# Fitting a minibinder to a CdiI immunity protein

The binder covers a mostly helical surface where acidic side chains lie among aromatic, aliphatic and a few basic ones. That surface belongs to a CdiI immunity protein domain-containing protein from Bradymonadales, and the sequence here may be just one domain of it.

Target: MNSNTERPQSLLDRWADFIRDVARGYTFTIYDYENDLSIRDHLERMFVELNSDSVSALIQQRVEVLDDVYRRVTTFVESPPWKHSRDKSDLSWWWHRVPNKLVGDLAEDLKDL

Starting binder, 64 residues: MEVEEISEEEALVARSAFRRIAERFGGDPNEYRNRRPYNPNYKLLRLEERDGRYFLIRYYEDDQ

Backbone model:
Amino acid sequence: MNSNTERPQSLLDRWADFIRDVARGYTFTIYDYENDLSIRDHLERMFVELNSDSVSALIQQRVEVLDDVYRRVTTFVESPPWKHSRDKSDLSWWWHRVPNKLVGDLAEDLKDL
Amino acid sequence: MEVEEISEEEALVARSAFRRIAERFGGDPNEYRNRRPYNPNYKLLRLEERDGRYFLIRYYEDDQ
Repeated sequence: MNSNTERPQSLLDRWADFIRDVARGYTFTIYDYENDLSIRDHLERMFVELNSDSVSALIQQRVEVLDDVYRRVTTFVESPPWKHSRDKSDLSWWWHRVPNKLVGDLAEDLKDL
Repeated sequence: MEVEEISEEEALVARSAFRRIAERFGGDPNEYRNRRPYNPNYKLLRLEERDGRYFLIRYYEDDQ
């Protein structure tokens, strides 16, 4: 059986876990942050591949709820500090955000940018 | 394996971060091993300098 819901659910769980860390204070490095943030790129790509109407709708609804939380715990920046974004002019909206709560290794890494 | 040329400014950030982690946990100050569970990404980062140019090297699961 092709378990499309299992793969998207795993990525959704990781997106949710990442957002929780950001809300509480993300303490790992900028390289870890970029790696975790890329989970949302993978989710977006998966939406293009999903063909099941009800499963796709439930997954997209959960993503929208989580995205709202991410927007609340981060702030928009016009020129984001992420290396992933440095050569791109049409970044997805999540790459334009930085955490409101800056602590730990991430805070140290961003200090010199 | 993926090799990316980076600016001197980016290299200074990487050097500072990798050295900080190596001082805290031990290990090579030119490397950073991924500390977060993830599905599709790199296992190890390496910072290298060659002839005044700087490179960030990403090693993936199958690069051993």

All structures and binding effects here are computed, and confirming them would take experiments. Every mutation is in the binder, and each variant is compared with the baseline, the best design up to that point.

## 1. Ala14 and Arg24

Problem: Which way does predicted affinity move with Ala14 to Val and Arg24 to Met?

Solution: Sharply downward. In the binder's first helix, Ala14 makes a backbone hydrogen bond to target Tyr31, and Arg24 forms a salt bridge with target Asp105. The variant cannot be placed reliably. Valine may crowd the site and methionine lacks the charge, so either could be responsible.

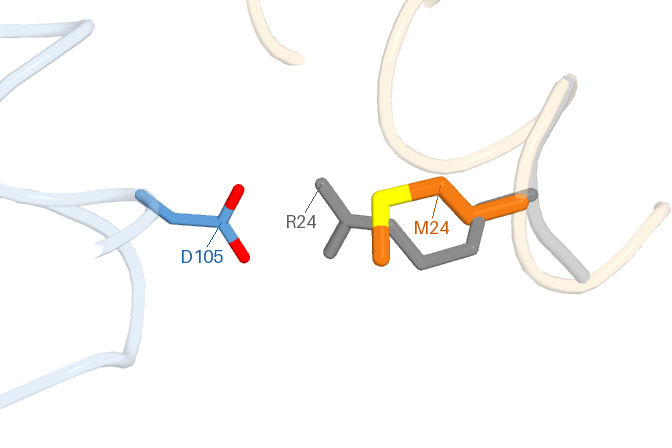
Arg24 to Met near target Asp105, overlaid on the earlier pose, with the old side chain gray, the new one orange and target residues blue. The close-ups each come from a single predicted structure, whose polar contacts are dashed; the text follows the consensus of the predictions, so the two can differ.

## 2. Arg20 and Pro37

Problem: Would Arg20 to Tyr and Pro37 to Trp disrupt binding?

Solution: Yes, severe disruption is predicted. Helical Arg20 forms salt bridges with target Asp105 and Asp109 and rests against Glu108, whereas loop residue Pro37 only grazes target Arg14. No trustworthy binding arrangement emerges. Losing a positive charge in this acidic patch is a plausible cause, though tryptophan could also distort the loop.

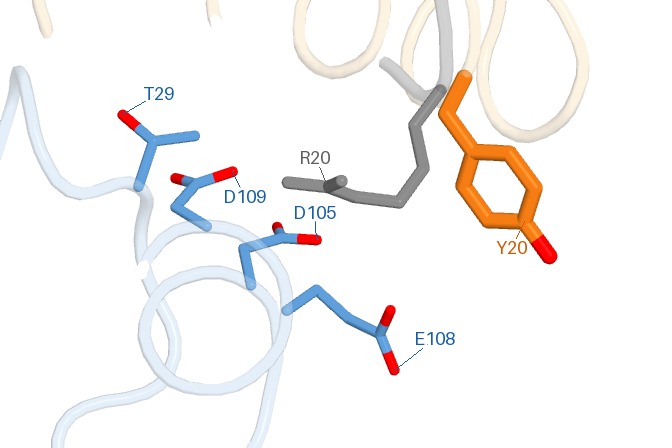
Arg20 to Tyr, overlaid on the earlier pose, with target Thr29, Asp105, Glu108 and Asp109.

## 3. Arg20 and Ile21

Problem: Could Arg20 to Asn and Ile21 to His weaken the interaction?

Solution: Yes, it is expected to weaken greatly, and the variant's position on the target is uncertain. Asparagine can hydrogen-bond but lacks arginine's reach and charge toward the target's aspartates. Histidine replaces the neighbouring isoleucine, which lies against target Thr29, and may contribute to the loss.

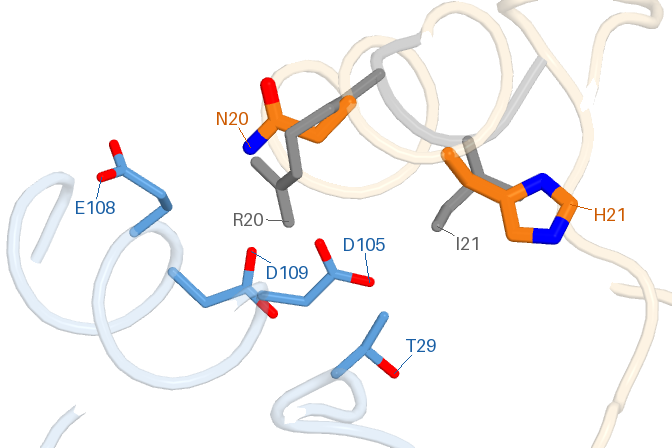
Arg20 to Asn and Ile21 to His, with target Thr29, Asp105, Glu108 and Asp109.

## 4. Glu10 and Ala17

Problem: Would Glu10 to Leu and Ala17 to Pro be a gain or a loss for binding?

Solution: A predicted loss. Glu10 pairs with target Lys83 and Arg86, while Ala17, in the same helix, brushes target Tyr31 and Asp109. Without a dependable model of the complex, two explanations remain: leucine cannot form salt bridges, and proline tends to break helices.

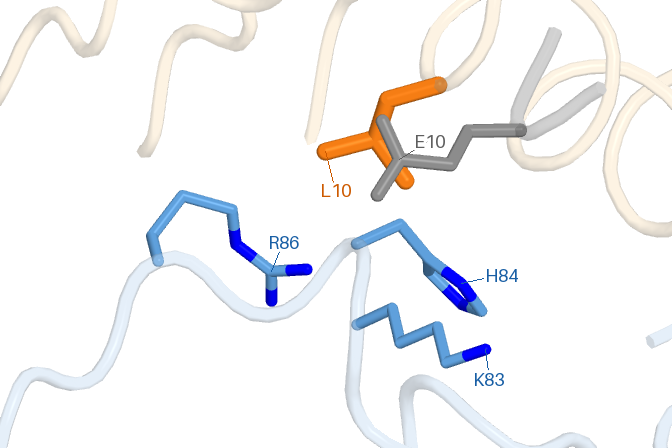
Glu10 to Leu, with target Lys83, His84 and Arg86.

## 5. Tyr38 and Asn39

Problem: Which verdict describes the predicted effect on binding of Tyr38 to Phe and Asn39 to Ser?

Solution: Improvement. In the binder's loop, Tyr38 leans on target Arg14, and Phe38 extends that contact to Leu11 and Ile39. Without its hydroxyl, the ring probably suits these nonpolar neighbours better. Asn39 hardly reaches target Arg14 and Ser39 makes no lasting contact, though an indirect benefit is possible. Both mutations enter the baseline.

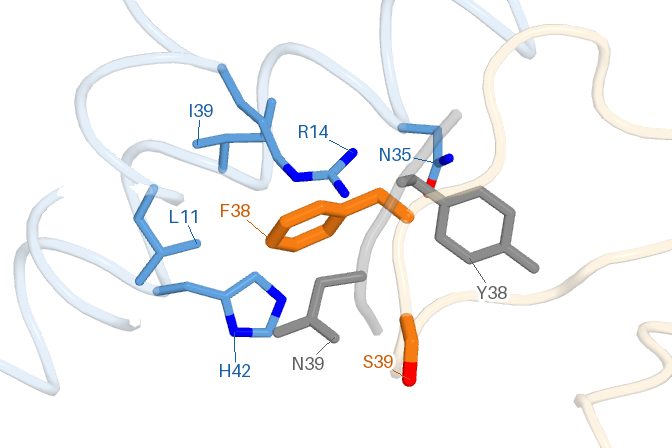
Tyr38 to Phe and Asn39 to Ser, with target Leu11, Arg14, Asn35, Ile39 and His42.

## 6. Phe38 and Asn41

Problem: In which direction do Phe38 to Tyr and Asn41 to Arg move the computed affinity?

Solution: Steeply downward. The restored tyrosine meets target Arg14 and Asp17 but gives up Leu11 and Ile39. In the same loop, Asn41 hydrogen-bonds to target Asn35 and Ser38, whereas arginine only skims Asn35. Both losses probably count, and the baseline keeps Phe38 and Asn41.

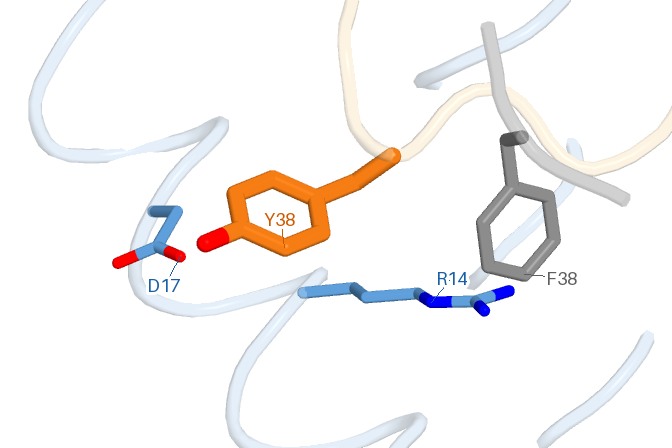
Phe38 to Tyr, with the old binder overlaid on the new pose, beside target Arg14 and Asp17.

## 7. Arg24 and Arg35

Problem: Would Arg24 to Leu and Arg35 to Tyr disrupt binding?

Solution: Yes, the prediction is far poorer, with no convincing placement. Both arginines form salt bridges with target Asp105, and Arg35, in the loop, also lies against target Phe28. Neither replacement is charged, which may leave this acidic region poorly matched, but their separate effects are unknown.

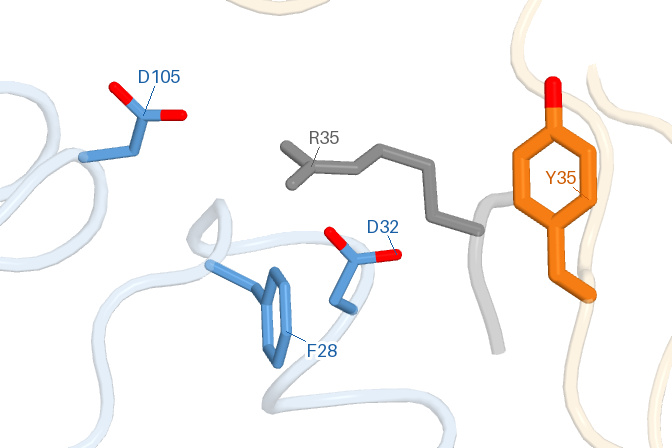
Arg35 to Tyr, with target Phe28, Asp32 and Asp105.

## 8. Arg20 and Tyr32

Problem: Could Arg20 to Leu and Tyr32 to Phe weaken the interaction?

Solution: Yes, a large weakening is predicted, and the binder again finds no settled position. Leucine cannot keep Arg20's salt bridges to target Asp105 and Asp109. Tyr32, on a strand, touches target Thr29 and hydrogen-bonds to target Asp32, and phenylalanine lacks the hydroxyl for that. Repeated losses with Arg20 replaced suggest it matters, although each involves a second mutation.

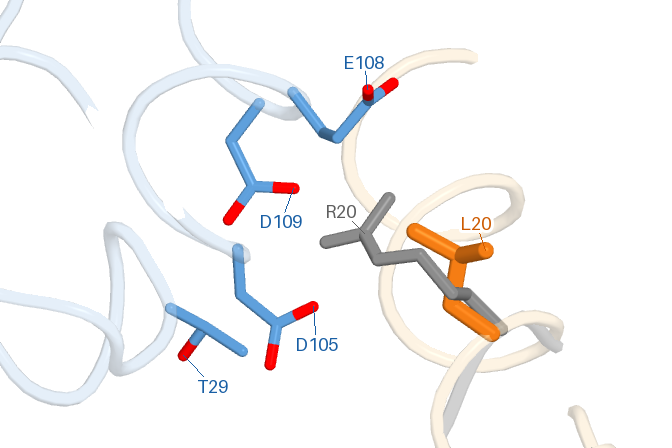
Arg20 to Leu, overlaid on the earlier pose, with target Thr29, Asp105, Glu108 and Asp109.

## 9. Ser16 and Asn34

Problem: Would Ser16 to Asn and Asn34 to Ile be a gain or a loss for binding?

Solution: A large predicted gain. Helical Ser16 scarcely reaches target Asp112, but the longer asparagine hydrogen-bonds to it. Loop residue Asn34 only brushes target Asp32 and Asn35, while isoleucine nestles against target Tyr31 and Asn35. Together these contacts appear to outweigh losses elsewhere, including the bridge from binder Arg35 to target Asp105. Both mutations join the baseline.

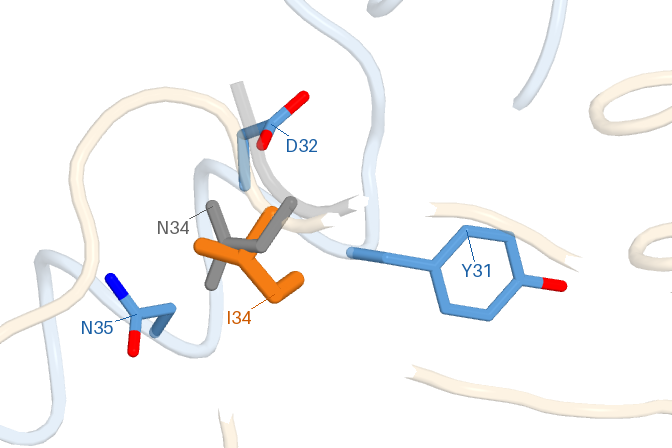
Asn34 to Ile, with target Tyr31, Asp32 and Asn35.

## 10. Ile21 and Arg35

Problem: What change in binding is expected from Ile21 to Ser and Arg35 to Gln?

Solution: None, or nearly so. Serine gives up Ile21's contact with target Thr29. Glutamine preserves Arg35's packing against target Phe28 and Asp32, along with the backbone hydrogen bond to Asp32. In this baseline, neither isoleucine's bulk nor this arginine's charge seems essential. The variant is not carried forward.

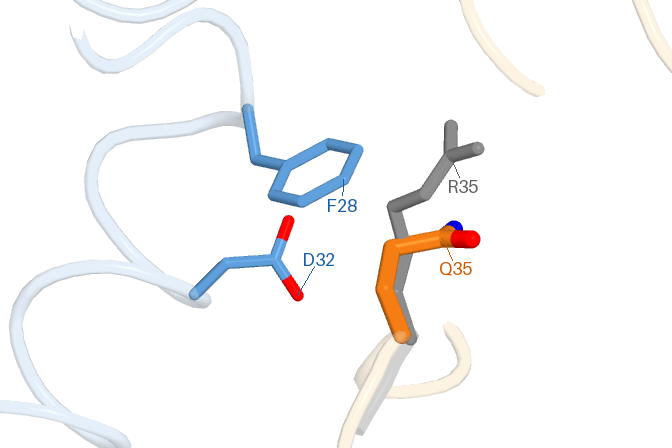
Arg35 to Gln, with target Phe28 and Asp32.

## 11. Phe38 and Leu56

Problem: Which way does modelled affinity move with Phe38 to Ser and Leu56 to Val?

Solution: Downward. Phe38 now spans target Leu11, Arg14, Asn35, Ile39 and His42, while serine retains only a glancing contact with Arg14. Shortening strand residue Leu56 removes its contact with target Lys83, which also loses its bridge to binder Glu4. Reduced packing at either site could explain the drop.

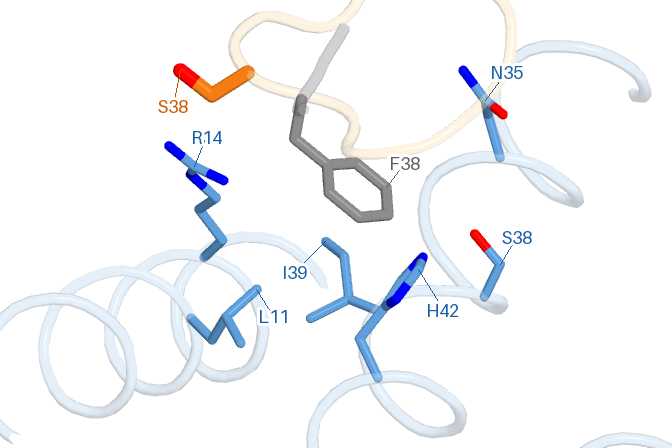
Phe38 to Ser, with target Leu11, Arg14, Asn35, Ser38, Ile39 and His42.

## 12. Ala17 and Arg24

Problem: Would Ala17 to Tyr and Arg24 to Thr disrupt binding?

Solution: Yes, heavily, according to the prediction. Unlike the small alanine, Tyr17 presses on target Asp109 and hydrogen-bonds to its backbone. Thr24, however, loses the bridge to target Asp105. The links from binder Glu10 to target Arg86 and from binder Ala14 to target Tyr31 also vanish, suggesting that the bulky ring or the missing charge shifts the helix.

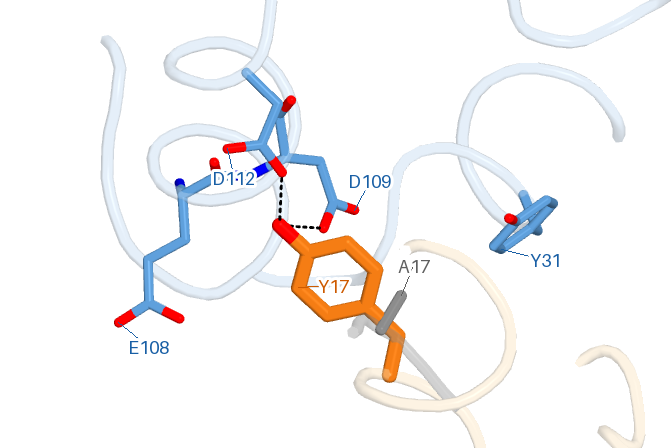
Ala17 to Tyr, with target Tyr31, Glu108, Asp109 and Asp112.

## 13. Asn16 and Asn41

Problem: Could Asn16 to Arg and Asn41 to Arg weaken the interaction?

Solution: Yes, it likely does in the model. Arg16 trades a hydrogen bond with target Asp112 for a salt bridge, which looks chemically reasonable. Arg41 loses the hydrogen bonds to target Asn35 and Ser38 and finds no stable partner. As in variant 6, arginine may be too long for a spot that suits a short amide.

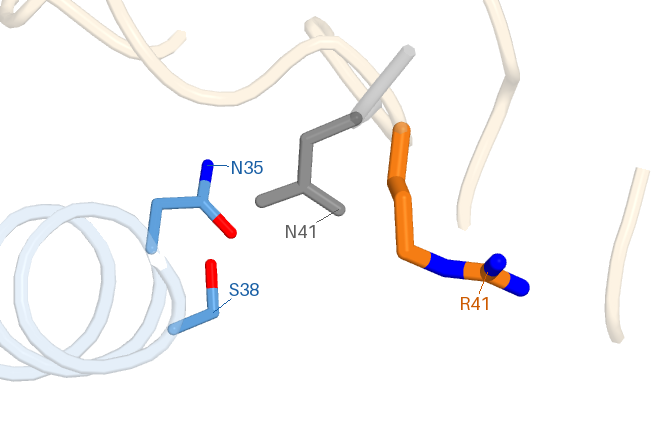
Asn41 to Arg, with target Asn35 and Ser38.

## 14. Val13 and Phe38

Problem: Would Val13 to Ala and Phe38 to Thr be a gain or a loss for binding?

Solution: A computed loss. Helical Val13 sits against target Asp112 and Leu113, which alanine hardly reaches. Thr38 makes a backbone hydrogen bond to target Arg14 but abandons the ring's broad packing. That bond apparently cannot make up for shrinking both side chains.

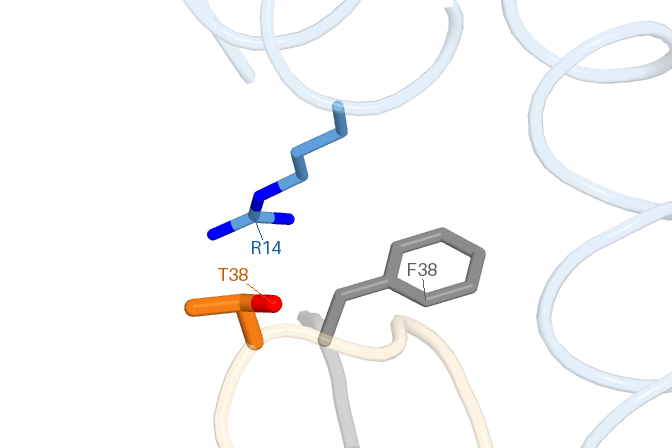
Phe38 to Thr, with the old binder overlaid on the new pose, beside target Arg14.

## 15. Glu9 and Tyr32

Problem: What verdict sums up the predicted change in binding with Glu9 to Leu and Tyr32 to His?

Solution: Negligible. Helical position 9 stays peripheral, grazing target Leu113 before and Asp112 afterward. His32 keeps tyrosine's hydrogen bond to target Asp32, adds one to Thr29 and lies against Thr29 and Tyr31. Another polar ring seems able to fill this role, but the baseline stays unchanged.

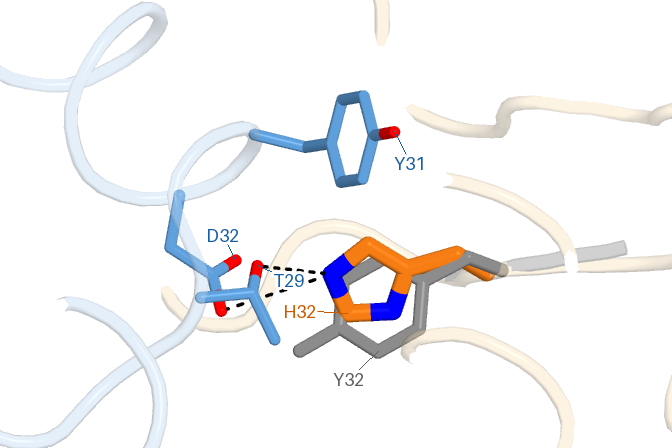
Tyr32 to His, with target Thr29, Tyr31 and Asp32.

## 16. Ala14 and Tyr32

Problem: Where does predicted affinity go with Ala14 to Val and Tyr32 to Glu?

Solution: Far downward. Val14 loses alanine's backbone hydrogen bond to target Tyr31. Glu32 touches target Tyr31 but puts a negative charge beside target Asp32, where tyrosine makes a hydrogen bond. Repulsion is a likely contributor, though Val14 also appears in variant 1's steep decline.

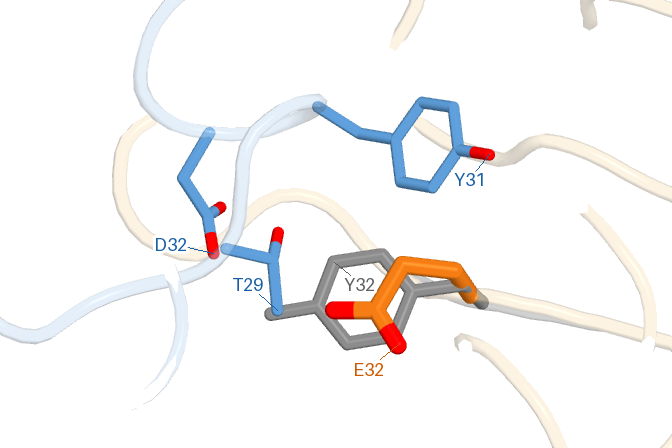
Tyr32 to Glu, with target Thr29, Tyr31 and Asp32.

## What the target wants

The best design is variant 9, carrying Ser16 to Asn, Asn34 to Ile, Tyr38 to Phe and Asn39 to Ser. Its interface is modelled with confidence, and its predicted binding is far better than the starting design's.

Final binder: MEVEEISEEEALVARNAFRRIAERFGGDPNEYRIRRPFSPNYKLLRLEERDGRYFLIRYYEDDQ

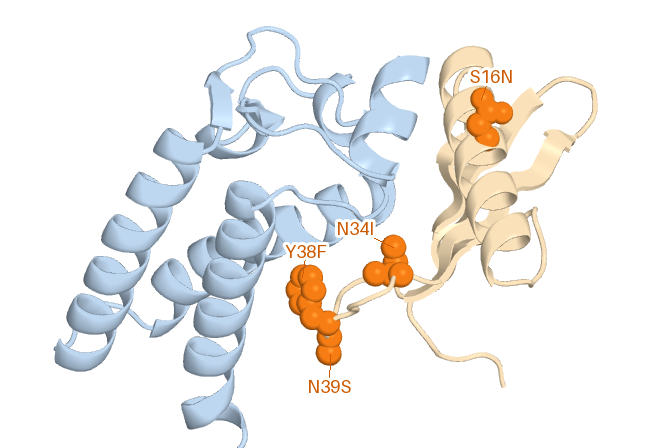
The final complex, with the target pale blue, the binder pale orange and side chains that differ from the start as orange spheres.

Because mutations come in pairs, preferences at individual positions are inferences. Along the binder's helix, the predictions favor Arg20 and Arg24 facing the acidic patch around target Asp105 and Asp109, Glu10 facing target Arg86, and a hydrogen-bond donor at 16 for target Asp112. They also favor keeping Val13 against target Leu113, and small alanines at 14 and 17.

Elsewhere in the binder, they favor a hydrogen-bonding ring at 32 for target Asp32, nonpolar Ile34 against target Tyr31, Phe38 across target Leu11 and Ile39, and a short amide at 41 for target Asn35 and Ser38. Binder positions 9, 21 and 35 tolerate some substitutions.

The changes to avoid, on these predictions, are removing the charge at binder position 20 or 24, adding bulk or proline at 14 or 17, placing an acid at 32, putting a small or hydroxyl-bearing side chain at 38, and lengthening 41 to arginine.